Substitutions in a nanobody directed against human alsin

The target was human alsin (ALS2): GYIASLHELATTERRFYSKLSDIKSQILRPLLSLENLGTTTTVQLLQEVASRFSKLCYLIGQHGASLSSFLHGVKEARSLVILKHSSLFLDSYTEYCTSITNFLVMGGFQLLAKPAIDFLNKNQELLQDLSEVNDENTQLMEILNTLFFLPIRRLHNYAKVLLKLATCFEVASPEYQKLQDSSSCYECLALHLGRK

The starting nanobody, numbered sequentially like the target, was: QVQLVETGGGLVQPGGSLRLSCTASGFTFTYYAMNWVRQAPGKGLEWLSGIVPTGSSTYYADSVKGRFTISRDNAKNTLYLQMNSLQPDDTAVYFCAKGGRYFDAFASPDAFDIWGQGTQVTVSS

In silico complex, binder last:
Amino acid sequence: GYIASLHELATTERRFYSKLSDIKSQILRPLLSLENLGTTTTVQLLQEVASRFSKLCYLIGQHGASLSSFLHGVKEARSLVILKHSSLFLDSYTEYCTSITNFLVMGGFQLLAKPAIDFLNKNQELLQDLSEVNDENTQLMEILNTLFFLPIRRLHNYAKVLLKLATCFEVASPEYQKLQDSSSCYECLALHLGRK
Amino acid sequence: QVQLVETGGGLVQPGGSLRLSCTASGFTFTYYAMNWVRQAPGKGLEWLSGIVPTGSSTYYADSVKGRFTISRDNAKNTLYLQMNSLQPDDTAVYFCAKGGRYFDAFASPDAFDIWGQGTQVTVSS
């Protein structure tokens, strides 16, 4: 029912937050601390990715906390508003996905200097675990692509959970329509960003 | 020697404007995100604004959004804060602080490693 679907959303949001936090702390921060990363252009594009990733991660953490507070008897209209077309939340996903796409189109991780590539190779098992890639033969660059596009997968998951929440209301109700519109919004965005 | 030096503080009437500057030396300025932080009398540190190494993206605390503008001139190793519509609540010592290689939304002011000495801004009639 409604409460069960809210628990699913809250639990999976905290899990996603934890995964993004691990990517930030264990991959992005150490990688960008290296003195020799590559050409000026490559480094600047990666810095933009990391900055947008950090902002998205922060917003996802706040969303998860709001959902947890709601489930513990603290009403937080903001958690529902964020899922129902919050421009701040949707813009952060869009800005992040644009930044990673720009980085990858310009050559991406393949253009990093040797110390950066060595760091990524040394951490390949961690990258594989975080990206949920199961095939041991998957090349490092494909693992990195999968990892940094996890937010598109999350958008699809939001759409699915919003439809589950909608089923808890009468089809003629305003609540049903709002949740179904929001689900369509997230699915449309996921398809648009995935085309790139 | 790594150094940040703020200038441009002073006394201004409510509604007035000031532009703060922060000149960096001793490190490669263009590699790092930069931040402005203030400390009002008897209060803790308040992060105000951050800017990515290229200057292309900027971030603001809600308390200053729309009134303050952060910018940087990487050729001059200088960070700026344009402050408009100043109110008595804006009275504080203003610091620039060096961030990491990217803007980190989780970074608290306590975690910044290199700070300027600060410049006093006083807003009163």

All structures and binding outcomes described here were predicted by computation, and none was measured.

1. V52S and Y59V, placed together in CDR2 of the starting design, the first baseline, were predicted to be unfavorable to binding. V52 had grazed target E48 and S51, and Y59 target S51 and R52. The variant could not be positioned reliably, so its contacts offered no explanation.

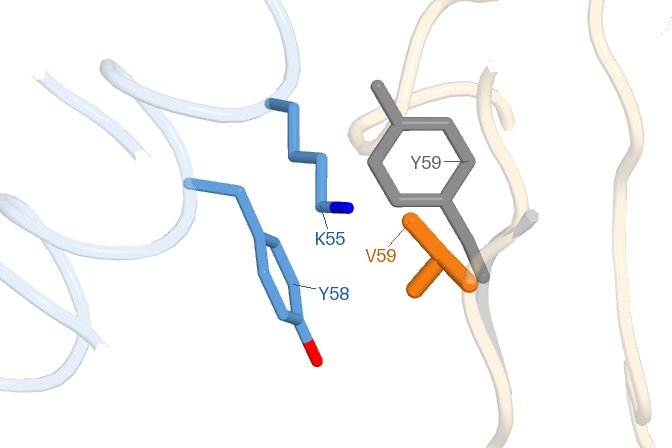
Y59V near target K55 and Y58, with the old binder laid onto the new pose, the old side chain in gray, the new in orange and target residues in blue. In every panel, a dashed line is a polar contact in that particular model; the text counts only contacts that most of the models share.

2. For V52Y with the CDR3 substitution R101N, predicted binding worsened greatly. R101 had rested against target L32 and hydrogen-bonded to the backbone of target L34, while its own backbone bonded to target Q47. Asparagine may lack the reach of arginine, but the new arrangement was uncertain, and the bulky Y52 could equally have been responsible.

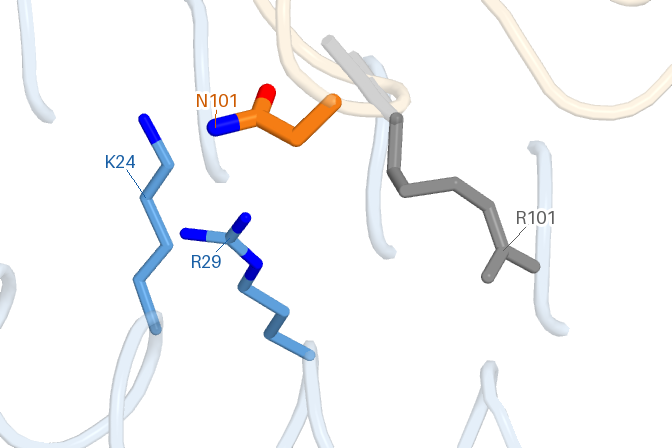
R101N near target K24 and R29, with the old binder laid onto the new pose.

3. For the binder carrying V52T and A105Y, modelled association was favored over the baseline. Threonine, similar to valine in shape but bearing a hydroxyl, lay against target E48 and hydrogen-bonded to it. In CDR3, Y105 kept alanine's backbone bond to target S54 and extended its packing from target Y58 to S54 and K55. Binder Y102 gained contact with target Q47, although binder D104 lost its hydrogen bond to target S54. Either substitution could have supplied the benefit, and both entered the baseline.

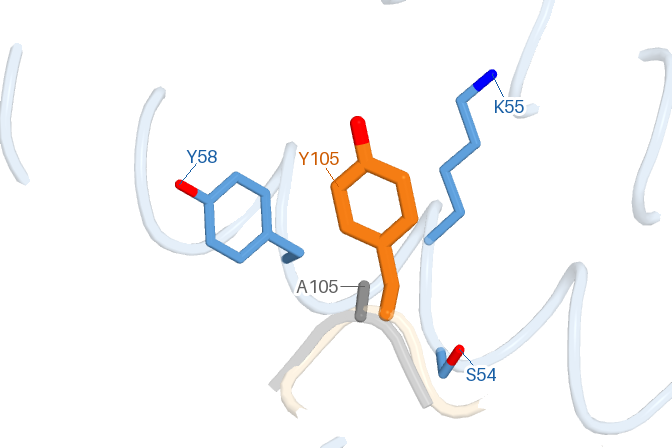
A105Y with target S54, K55 and Y58.

4. Following Y59T, predicted binding was sharply reduced. Y59 had only brushed target S51 and K55, yet no dependable complex emerged without it. Such light contacts did not explain so large a loss.

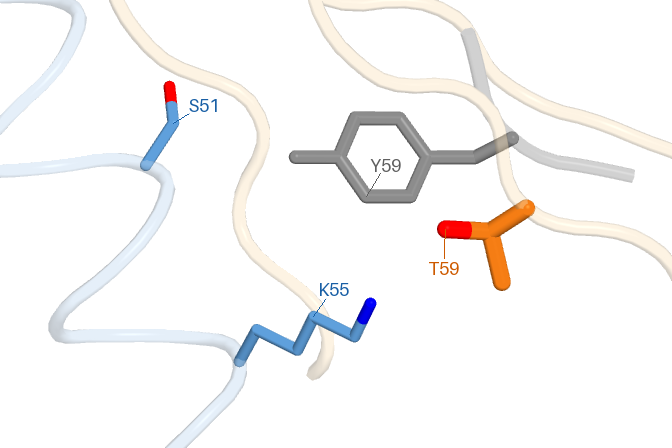
Y59T with target S51 and K55.

5. The Y59K variant was predicted to bind far less strongly than the baseline. Its placement was again unresolved. Lysine might have been repelled by target K55, but neutral threonine had also fared badly, so loss of the tyrosine itself was the simpler inference.

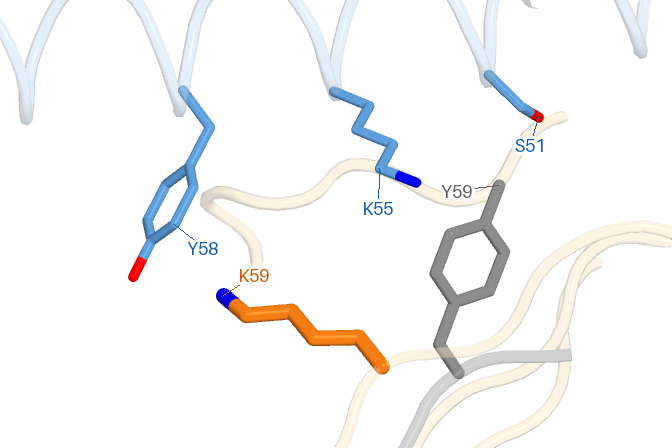
Y59K with target S51, K55 and Y58.

6. F106Y, placed in CDR3 of the baseline, appeared highly unfavorable to computed binding. F106 had nestled against target K24, C57 and Y58, whereas the variant had no well-defined binding mode. Since tyrosine adds only a hydroxyl, this site may have lacked the room or a polar partner for it.

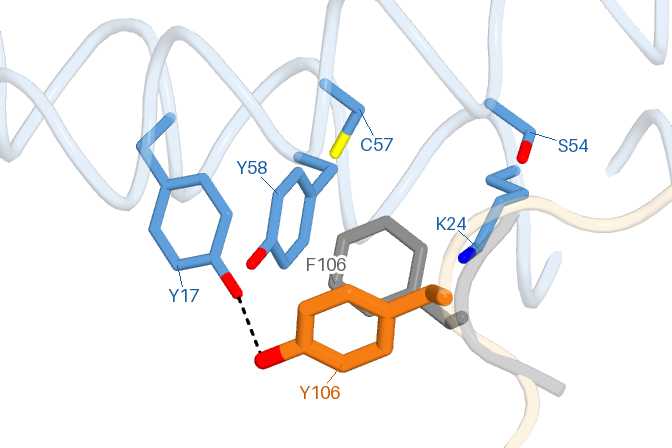
F106Y with target Y17, K24, S54, C57 and Y58.

7. With A107D in CDR3, predicted binding improved greatly. Alanine had made no persistent contact, whereas aspartate formed a salt bridge with target R29. Binder Y102, D104 and F106 also gained packing against target R29, K24 and S54, respectively. The added negative charge probably suited this basic patch and steadied the surrounding loop. D107 was carried forward.

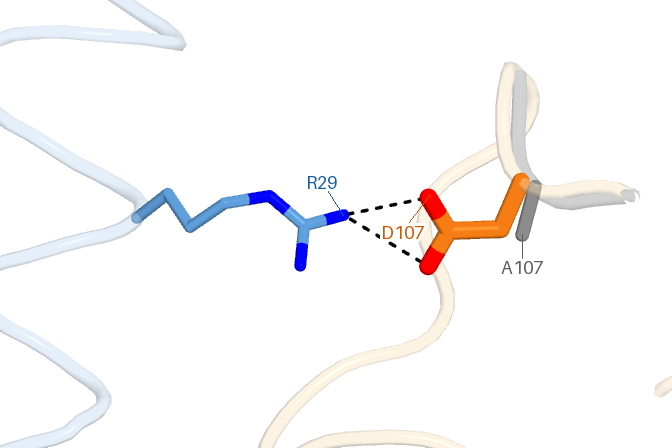
A107D with target R29.

8. For the binder carrying Y31N and T54H, modelled association was disfavored relative to the baseline. In CDR1, the backbone bond from Y31 to target Q47 gave way to a glancing contact. In CDR2, H54 still lay against target Q44 but lost threonine's hydrogen bond to target E48. A new bond from binder S56 to target Q44 apparently did not compensate, although the effects of the two substitutions could not be separated.

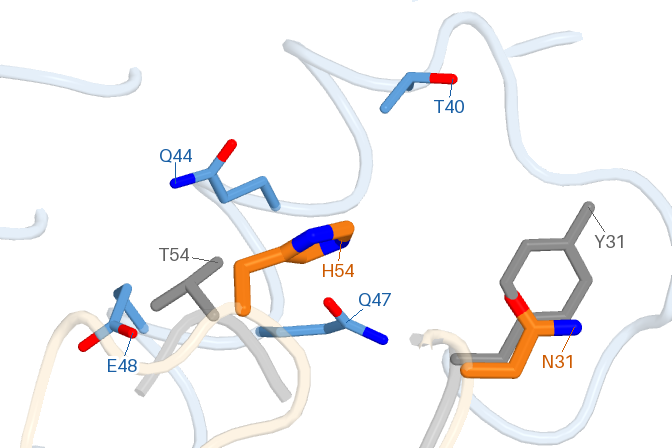
T54H and Y31N with target T40, Q44, Q47 and E48.

9. Following T52N, computed binding was greatly reduced. T52 had both packed against and hydrogen-bonded to target E48, while the variant could not be placed with confidence. Polarity alone therefore seemed insufficient, and threonine's compact, branched shape may have mattered too.

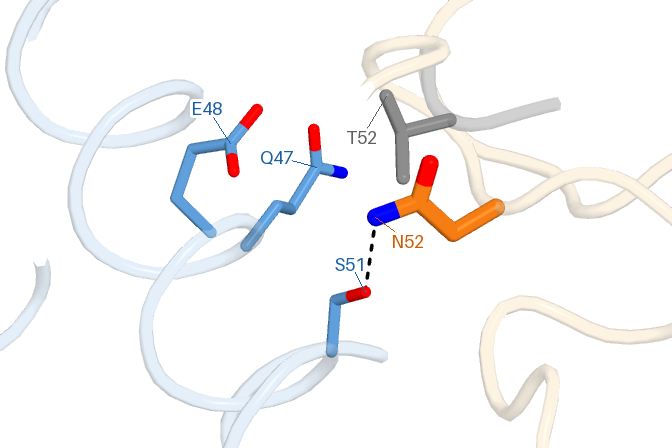
T52N with target Q47, E48 and S51.

10. The P53D variant was expected to bind far less strongly than the baseline. P53 had rested on target Q47, and no trustworthy geometry was obtained for its replacement. Proline may have held CDR2 in shape, and aspartate may also have been unwelcome near the acidic target E48.

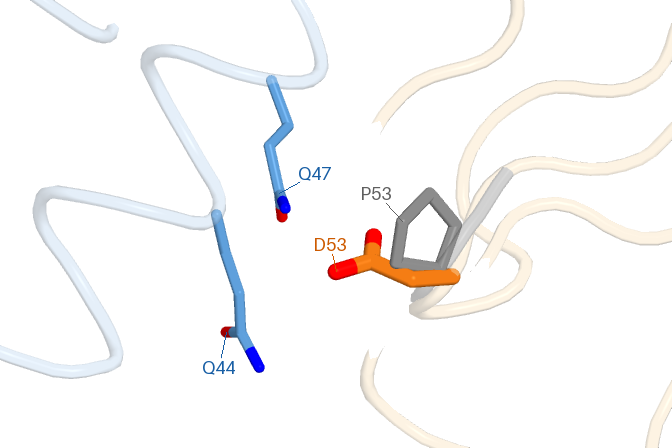
P53D with target Q44 and Q47.

11. T54S and S56G, placed together in the baseline, were predicted to favor binding. Binder S54 preserved threonine's packing against target Q44 and its hydrogen bond to target E48. G56 bonded to E48 through its backbone, replacing the bond made by serine, and binder S57 gained a backbone bond to the same glutamate. Glycine's flexibility may have let the loop turn its amides toward the carboxylate, but neither substitution was tested alone. Both were retained.

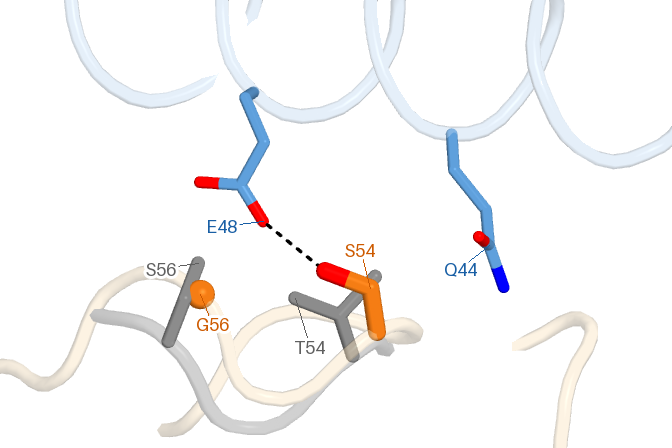
T54S and S56G with target Q44 and E48.

12. With T52Y and S57Y, predicted binding worsened greatly. Both rings lay against target E48 and R52, and Y52 also touched target S51 and hydrogen-bonded to target R52. However, the hydrogen bonds to E48 from binder positions 52, 56 and 57 disappeared. Binder Y59 gained a bond to target R52 but lost packing against target S51, and binder Y102 lost packing against target R29. Aromatic bulk seemed a poor exchange for close polar contacts around the glutamate.

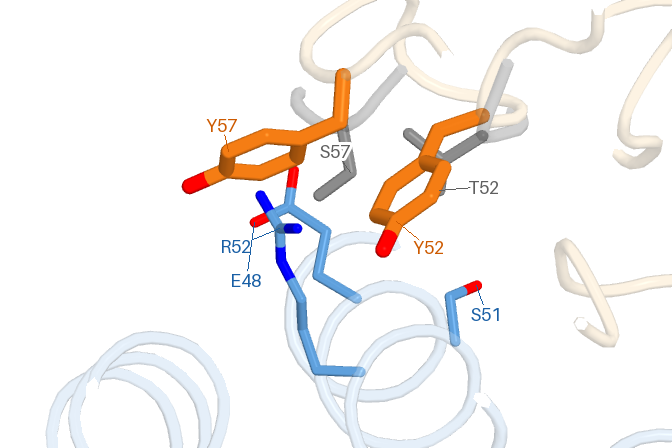
T52Y and S57Y with target E48, S51 and R52.

13. For the binder carrying S57D, modelled association was disfavored relative to the baseline. Serine had hydrogen-bonded to both target E48 and target R52. Aspartate formed a salt bridge with the arginine but brought a like charge close to the glutamate, and binder T52 and S54 lost their hydrogen bonds to E48. Repulsion and the disturbed network probably outweighed the new ion pair.

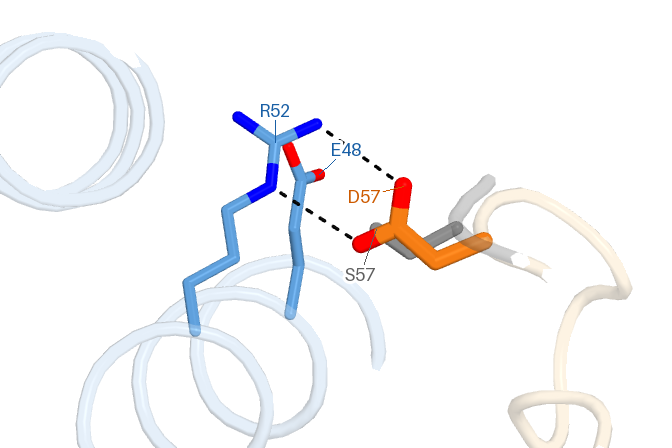
S57D with target E48 and R52.

14. Following G56H and F103M, predicted binding was sharply reduced. H56 lay against target E48 without glycine's backbone bond, and binder S57 lost its backbone bond there too. In CDR3, M103 kept the backbone bond to target S51 and added packing against it. Binder D104 lost packing against target K24 and R29, though it gained a backbone bond to target S54, and binder Y59 and Y102 also made new contacts. Disruption around E48 was a plausible cause, but a contribution from F103M could not be excluded.

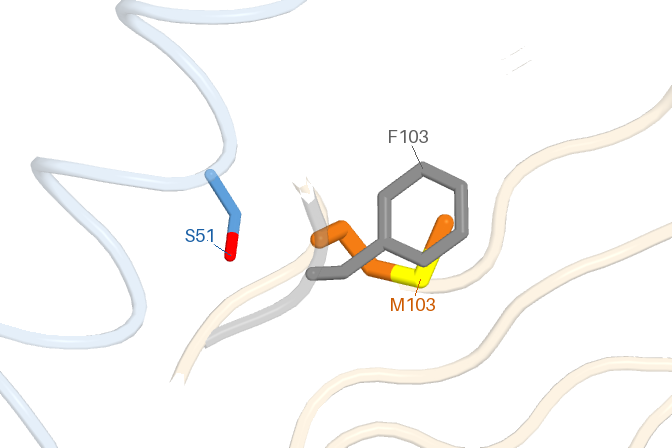
F103M with target S51.

The best design overall was variant 11, which carried V52T, T54S, S56G, A105Y and A107D. Its interface was modelled with confidence, and it was predicted to bind far better than the starting nanobody.

Its sequence was: QVQLVETGGGLVQPGGSLRLSCTASGFTFTYYAMNWVRQAPGKGLEWLSGITPSGGSTYYADSVKGRFTISRDNAKNTLYLQMNSLQPDDTAVYFCAKGGRYFDYFDSPDAFDIWGQGTQVTVSS

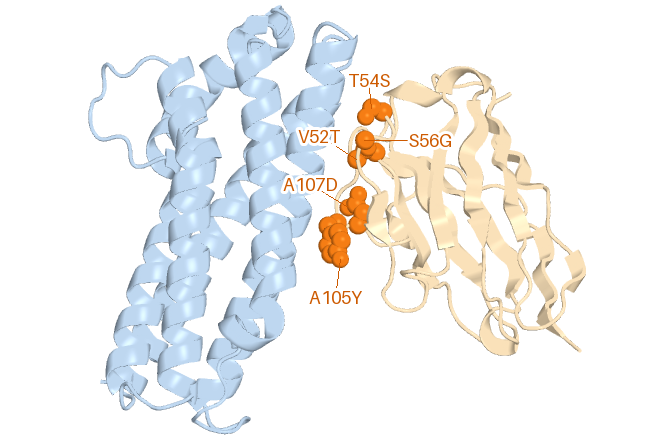
The whole final complex, with the target in pale blue, the binder in pale orange and the side chains that differ from the start as orange spheres.

Taken together, the predictions favored a compact, uncharged CDR2 around target E48. Binder T52, S54 and S57 supplied small hydroxyl side chains, G56 and S57 offered backbone hydrogen bonds, and S57 also reached target R52. Beside them, the predictions favored keeping proline at position 53 against target Q47, and tyrosine at position 59 against target S51, R52 and K55.

In CDR3, the favored design placed acidic side chains against the target's basic patch, with D104 pairing with target K24 and R29, and D107 with R29. Of the retained substitutions, only A107D had its benefit shown in isolation. Aromatic side chains covered the neighboring helical surface: Y102 lay against target R29, L32, Q47 and A50, Y105 against target S54, K55 and Y58, and F106 against target Y17, K24, C57 and Y58. Binder R101 reached target L32 and L34, while binder Y31 and F103 bonded through their backbones, although the side-chain requirements of these three were never tested separately.

The predictions argued against a hydroxyl on the ring of binder F106, asparagine at position 52, aspartate at 53 or 57, and replacement of Y59, however light its contacts appeared. Variants with bulky rings at binder positions 52, 54, 56 or 57 also fared worse, though always as double substitutions. An added salt bridge was favored where it complemented the existing contacts, and disfavored where it came at the expense of the hydrogen bonds around target E48.